# Side-chain preferences of a nanobody against an I42 family protease inhibitor

A surface rich in aromatic rings and prolines offers few side chains for hydrogen bonding, so a binder must recognize it largely by shape while accommodating the charged groups nearby. The target here, a protease inhibitor I42 family protein, poses this problem to a nanobody (VHH). Every structure and outcome described below is computed rather than measured.

Target sequence: MRRFLCCCIAAFGLSPNCWADKVLTQLEHQKTVVLKPKESLTVKLPTNPSTGYLWFLESSDTQADTLQLTQDWKFIPRDKNQRQPIGDTTWRFTAKQAGEVTLRFIYRKPWQGPEIEPLDIREYRLVVSEQG

Starting nanobody: EVQLVESGGGLVQPGGSLTLSCAASGSSISNVIMAWYRQAPGKKRELVAGIIPSGIIFYMDSVKGRFTISRDNAKNSVYLQMNSLRAEDTAVYYCAAVNPRSLRDLYWGQGTLVTVSS

Folding the sequences together gives this model.
């Protein structure tokens, strides 16, 4: 008997409140994502820390009435047995009140001065609405 | 907010070993990225090794297999064990702390000089 992994796939034409978060990756850059209040969202960005580049969430109002940061910066290796693993940097958010928030993530070396442009940027427009 | 004090630098012969220590005060280092950087005369400061809050470690290529970074959260300290030292490892070594939740929270120690000479 195969085990069922809950996967929120838009292919069913439904937005099921299944057992997994809505997930945003680099592929959803500049897309608008709709959430209902109390829905959770994970942002998951590929990272190779051995390059010295890391993802950061730019300073934002984490106490915004619309979206709550529930898990800050966390690196999850894809292969825990790899000596210098590649993996994903993750954040988790929970939608609260209706509204709009833009999240901006930057990929940079932390010791670089602010005048050095990030190597990469990912932005997401989030709309929290009772109509999900 | 975090103060970092390095120690353990000195003069050592090629092929020798040295252990650098970085004592942190003011805040716990358990949830920040800790790193060692170095700057040779006339060169840019460069990352040597880092350790993220989960304990995952990364090294620059030229030091892999020779250097080991470690963290002791109970002592609020980070270490760099340097083995098989070479003349090109001569530099001022800096301890650094980066709060991954805020890029404004980047902290440096004063540095400790390591000289590798025959």
């Amino acid at each position: 008997m195969r085990r069922f992994l809950c996967c929120c796939i838009a292919a069913f034409g439904l937005s099921p409140n299944c057992w997994a978060d809505k997930v945003l990756t680099q592929l959803e850059h500049q897309k608008t994502v709709v959430l209902k209040p109390k829905e959770s969202l994970t942002v998951k960005l590929p990272t190779n820390p051995s390059t010295g580049y890391l993802w950061f969430l730019e300073s934002s109002d984490t106490q915004a009435d619309t979206l709550q940061l529930t898990q800050d910066w966390k690196f999850i290796p894809r292969d825990k047995n790899q000596r210098q693993p590649i993996g994903d940097t993750t954040w988790r958010f929970t939608a609260k009140q209706a509204g709009e928030v833009t999240l901006r993530f930057i990929y940079r070396k932390p010791w670089q001065g602010p005048e050095i442009e990030p190597l990469d940027i990912r932005e997401y427009r989030l709309v929290v609405s009772e109509q999900g | 907010e975090v103060q970092l004090v390095e120690s353990g630098g000195g003069l050592v012969q090629p092929g020798g070993s040295l252990t650098l220590s970085c004592a942190a005060s003011g805040s716990s280092i358990s949830n920040v990225i800790m790193a060692w950087y170095r700057q040779a005369p006339g060169k840019k400061r460069e990352l040597v090794a880092g350790i993220i809050p989960s304990g995952i470690i990364f090294y620059m290529d030229s030091v892999k297999g020779r250097f080991t970074i470690s963290r002791d959260n109970a002592k609020n300290s980070v270490y760099l064990q340097m083995n098989s030292l070479r003349a090109e490892d001569t530099a001022v070594y800096y301890c650094a702390a980066v709060n991954p939740r805020s890029l404004r929270d980047l902290y440096w120690g004063q540095g400790t000089l390591v000289t590798v000479s025959s």

The nanobody's binding loops are CDR1, CDR2 and CDR3. Initially, CDR1 meets target Trp73, CDR2 covers target Pro49, Phe75 and Pro85, and CDR3 reaches target Phe56, Asp72 and Pro110, while the framework rests against target Trp111. Each step mutates the running best, at first the starting nanobody, and is compared with it.

## CDR2 and CDR1 at target Pro49 and Trp73

Step 1 puts threonine in place of Phe58, a CDR2 residue lying against target Pro49 and Ser50. The variant ranks worse and is dropped. No reliable binding arrangement is predicted, possibly because a small polar side chain cannot cover proline as a flat ring does.

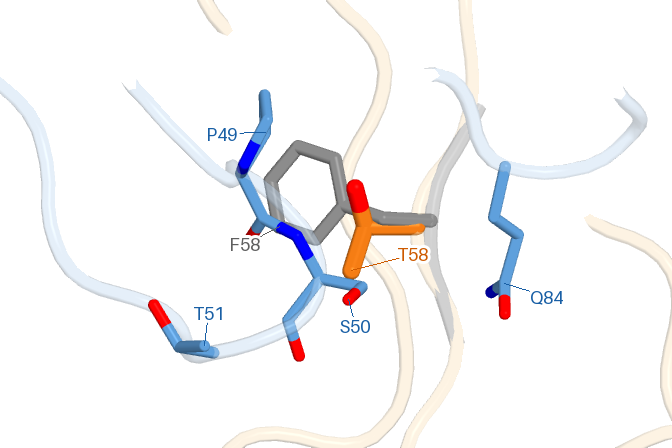
Threonine (orange) in place of Phe58 (gray), overlaid on the earlier pose, with target Pro49, Ser50 and Gln84 (blue). Each close-up shows one of several predicted models, with close polar atoms joined by dashes; some don't hold up in repeat predictions, and the text doesn't count them.

Step 2 combines proline in place of Ile33, which contacts target Trp73, with histidine in place of Arg104, which grazes target Ser59. It ranks far worse, and the complex is poorly defined. Proline removes a backbone hydrogen-bond donor and may distort CDR1, but either mutation could be responsible.

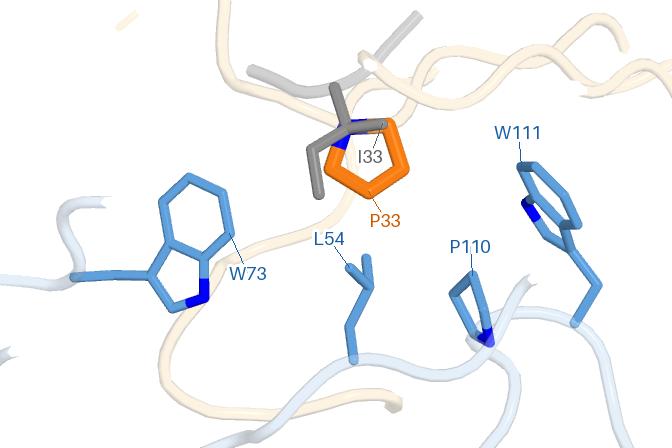
Proline in place of Ile33, with target Leu54, Trp73, Pro110 and Trp111.

## CDR3 at target Phe56 and Arg108

Step 3 places isoleucine in place of Leu103, which rests on target Phe56 and Arg108, and glycine in place of Arg104, near target Ser59. The pair ranks far worse, with no dependable placement on the target. Branching near the backbone or glycine's flexibility might unsettle CDR3.

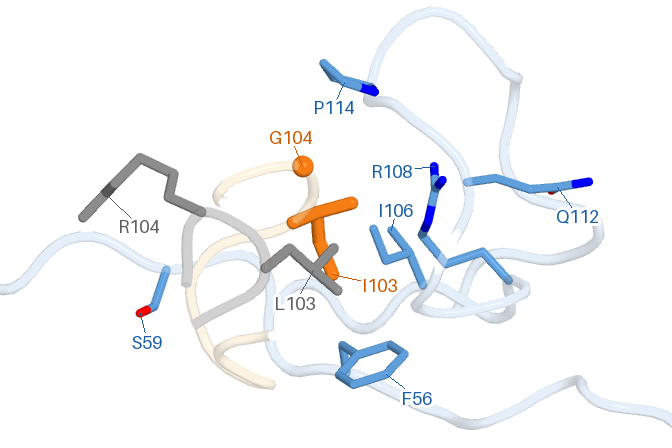
Isoleucine in place of Leu103 and glycine in place of Arg104, with target Phe56, Ser59 and Arg108.

Step 4 introduces tryptophan in place of Leu103, again facing target Phe56 and Arg108. This design ranks better and becomes the running best. Trp103 keeps those partners and also reaches target Ile106 and Pro114, suggesting that its broad indole ring covers nonpolar surface that leucine leaves exposed.

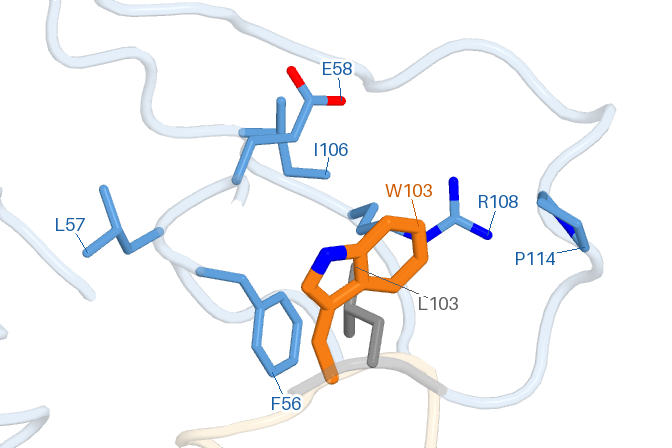
Tryptophan in place of Leu103, with target Phe56, Ile106, Arg108 and Pro114.

## The loops around target Pro49, Asp72 and Trp73

Step 5 has tryptophan in place of Phe58, which in the running best touches target Pro49 and Pro85. The result ranks worse. The nanobody shifts, Trp58 meets target Gly52 and Trp111, and binder Ile56 and Trp108 lose target Pro77 and Trp111, respectively. The larger ring apparently does not fit where phenylalanine sits.

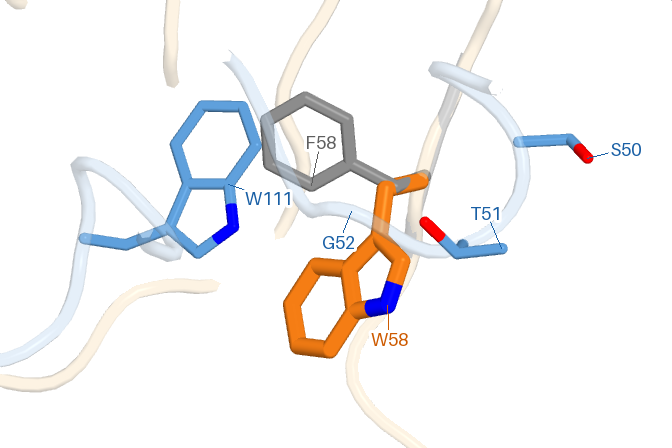
Tryptophan in place of Phe58, the earlier binder overlaid on the new pose, with target Ser50, Gly52 and Trp111.

In step 6, leucine stands in place of Ile33, the CDR1 neighbor of target Trp73. It ranks worse. Leu33 contacts target Leu54 instead, and since the two side chains are isomers, the position of the branch probably matters more than hydrophobicity.

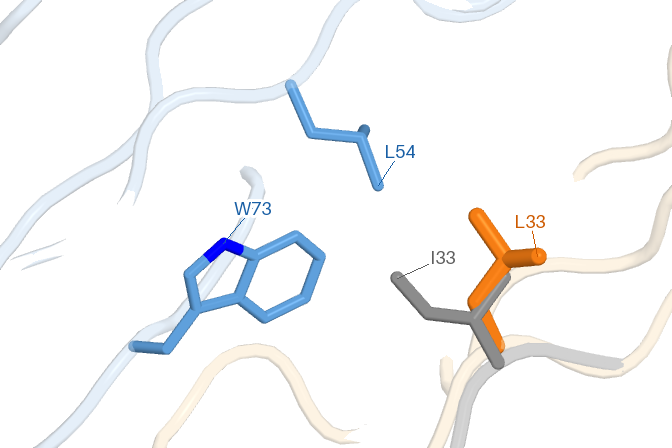
Leucine in place of Ile33, with target Leu54 and Trp73.

Step 7 alters CDR3 with methionine in place of Pro100 and tyrosine in place of Arg101, which touch target Trp73 and Asp72, respectively. The variant ranks far worse and yields no trustworthy complex. Losing proline's rigidity, or the positive charge beside an aspartate, could account for this.

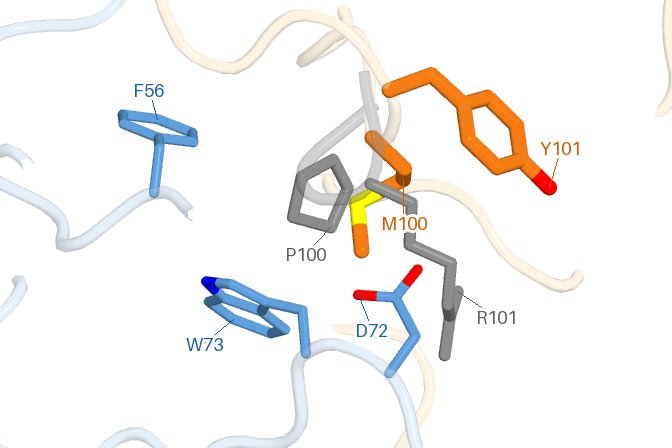
Methionine in place of Pro100 and tyrosine in place of Arg101, overlaid on the earlier pose, with target Phe56, Asp72 and Trp73.

Step 8 uses leucine in place of both Phe58, against target Pro49 and Pro85, and Trp103, against the patch around target Phe56. It ranks far worse, leaving the binding geometry uncertain. Reverting position 103 presumably surrenders the earlier gain. Because the starting design has a defined interface with Leu103, losing the ring at 58 probably contributes too.

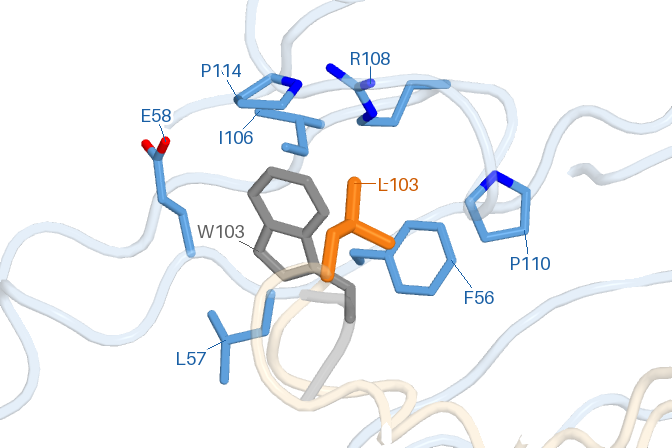
Leucine in place of Trp103, with target Phe56, Ile106, Arg108 and Pro114.

Step 9 pairs tyrosine in place of Ile33, beside target Trp73, with leucine in place of Phe58, beside target Pro49 and Pro85. The combination ranks far worse. In a shifted pose, Tyr33 contacts target Leu54, Phe56, Trp73 and Pro110 and hydrogen-bonds to Trp73 and the Trp55 backbone, while binder Leu58 meets target Ser50 and Trp111. Binder Ile56 and Trp108 lose the same contacts as in step 5, so the new interactions may come at the expense of overall fit.

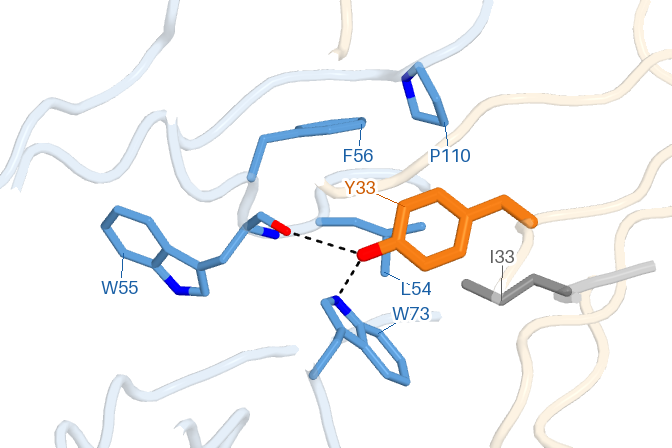
Tyrosine in place of Ile33, with target Leu54, Trp55, Phe56 and Trp73.

## The surfaces at target Phe75 and Trp111

Step 10 brings threonine in place of Ile56, which spans target Phe75, Pro77 and Pro85, and serine in place of Asn99, which has no consistent target partner. The design ranks worse. Thr56 moves to target Pro49, Ser99 only brushes target Phe56, and binder Ile33 leaves target Trp73. Reduced nonpolar coverage is a plausible cause, although the mutations are not separated.

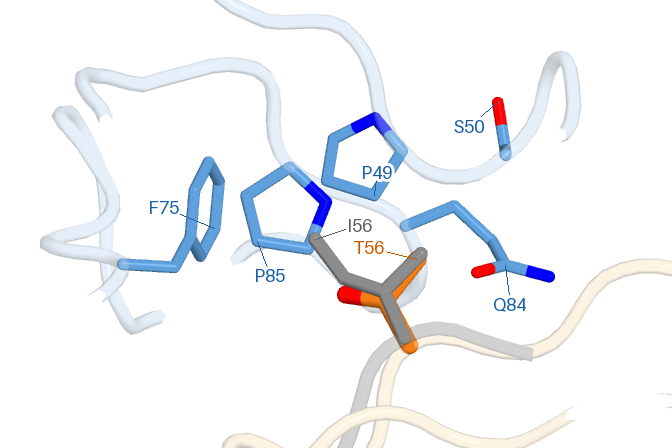
Threonine in place of Ile56, the earlier binder overlaid on the new pose, with target Pro49, Phe75 and Pro85.

Step 11 sets asparagine in place of Leu106, a CDR3 residue against target Trp111. The ranking is essentially unchanged, and the running best stands. Asn106 makes no lasting contact, but the nanobody repositions and its framework Leu47 reaches target Trp111. Contacts gained may offset those lost.

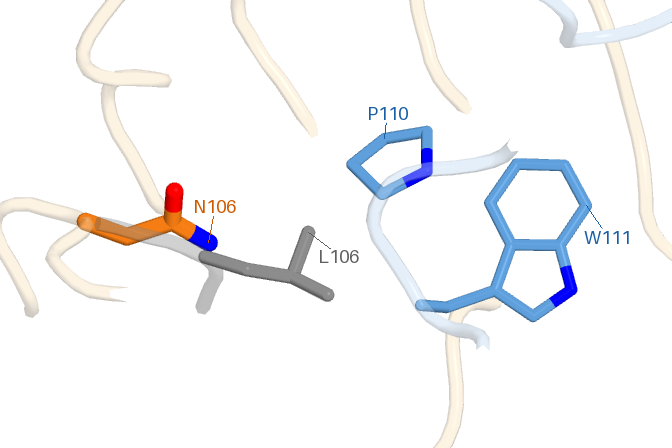
Asparagine in place of Leu106, with target Pro110 and Trp111.

Step 12 joins phenylalanine in place of Ile52, which touches target Trp73 and Phe75, to threonine in place of Ile56, on target Phe75, Pro77 and Pro85. The variant ranks about level and is not kept. Phe52 adds target Pro49 and Leu54, whereas Thr56 retains only target Phe75, so opposing effects may cancel.

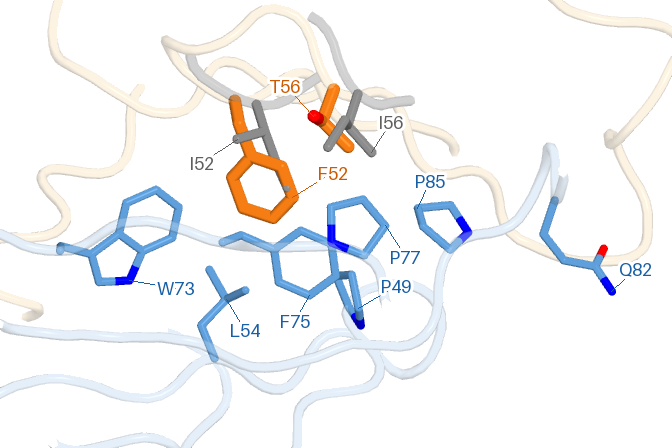
Phenylalanine in place of Ile52 and threonine in place of Ile56, with target Pro49, Leu54, Trp73 and Phe75.

## CDR3 between target Pro114 and Trp73

Step 13 carries valine in place of Arg104, which now has only a glancing contact with target Pro114. It ranks far worse, without a credible predicted complex. The contacts do not explain this. Arginine may support the loop's conformation, which would also fit steps 2 and 3.

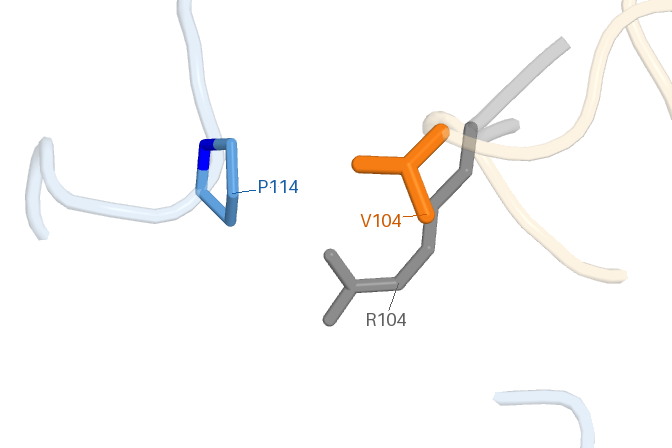
Valine in place of Arg104, with target Pro114.

Step 14 puts tryptophan in place of Pro100, against target Trp73, and valine in place of Leu106, against target Trp111. Together they rank far worse, and no clear pose emerges. Since position 106 tolerates asparagine, losing proline is the likelier cause, though it is never replaced alone.

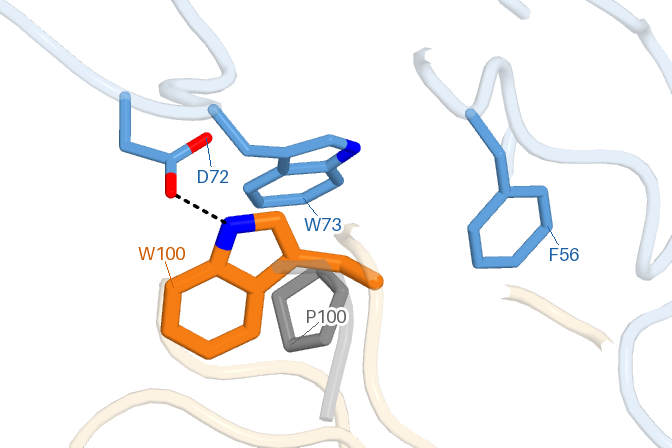
Tryptophan in place of Pro100, with target Phe56, Asp72 and Trp73.

## CDR2 and its surroundings, from target Gln84 to Trp73

Step 15 introduces tyrosine in place of Val32, which has no regular target contact, and threonine in place of Ile57, which skims target Pro85. The pair ranks better, and both join Trp103 in the running best. Tyr32 still lacks a steady partner, Thr57 lightly touches target Arg83, Gln84 and Pro85, and the backbone of binder Ala97 gains a hydrogen bond to target Trp111. The benefit may be indirect and cannot be assigned to either mutation.

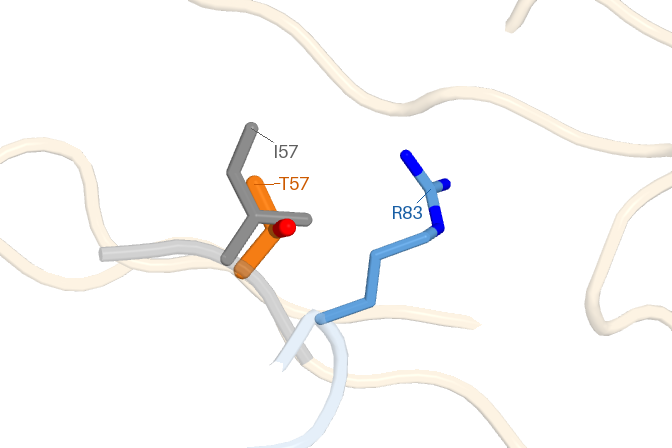
Threonine in place of Ile57, with target Arg83.

Step 16 has glycine in place of Phe58, now on target Pro49 and Ser50, and phenylalanine in place of Tyr59, whose backbone hydrogen-bonds to target Gln84. This variant ranks worse. The nanobody shifts, Gly58 scarcely reaches target Ser50, and the hydrogen bonds from binder positions 59 and 97 disappear. Removing the ring at 58 is a likely contributor, given step 1.

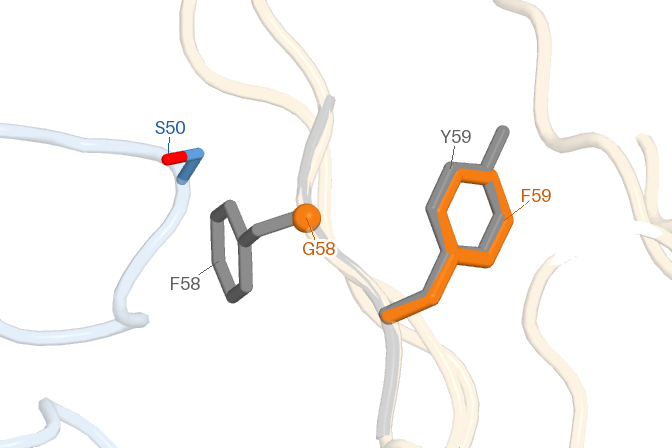
Glycine in place of Phe58 and phenylalanine in place of Tyr59, the earlier binder overlaid on the new pose, with target Ser50.

Step 17 places phenylalanine in place of Ile52, against target Trp73 and Phe75. It ranks better and is kept. Phe52 holds those contacts and extends to target Pro49 and Leu54, although binder Ala35, Ala96 and Ala97 lose their interactions with target Trp111. Wider nonpolar coverage probably explains the gain, which Thr56 may have masked in step 12.

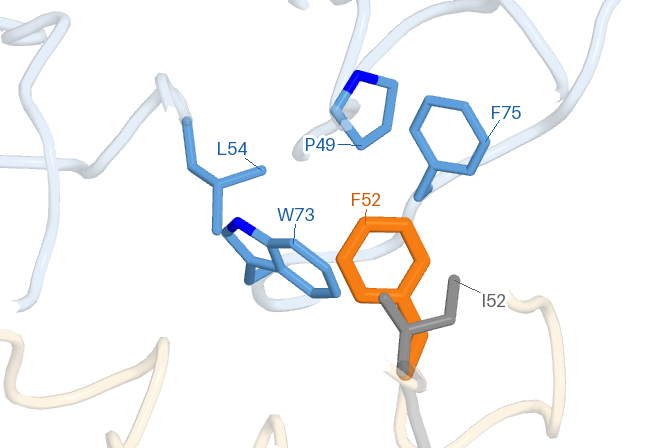
Phenylalanine in place of Ile52, with target Pro49, Leu54, Trp73 and Phe75.

## The interface as a whole

The best design overall carries Tyr32, Phe52, Thr57 and Trp103. It ranks far better than the start, and its interface is predicted with confidence.

Final nanobody: EVQLVESGGGLVQPGGSLTLSCAASGSSISNYIMAWYRQAPGKKRELVAGIFPSGITFYMDSVKGRFTISRDNAKNSVYLQMNSLRAEDTAVYYCAAVNPRSWRDLYWGQGTLVTVSS

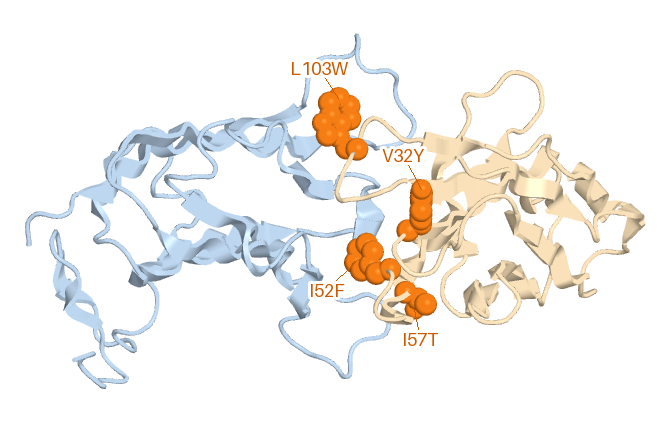
The final complex, with the target pale blue, the binder pale orange and side chains that differ from the start as orange spheres.

The predictions favor aromatic rings matched to their sites: tryptophan at binder position 103 over target Phe56, Ile106, Arg108 and Pro114, phenylalanine at 52 across target Pro49, Leu54, Trp73 and Phe75, and phenylalanine at 58 on target Pro49. Isoleucine is preferred at 33 and probably at 56, while Tyr32 and Thr57 are supported only as a pair.

They also favor retaining Arg104 despite its slight contact and, on evidence from paired mutations, Pro100 beside target Trp73 and Arg101 in a salt bridge with target Asp72. Framework Tyr37 and Trp108 cover target Trp111 but are never varied, and nearby binder position 106 tolerates asparagine. The changes to avoid are shrinking or enlarging residue 58, reshaping residue 33, and adding local contacts at the cost of the overall fit.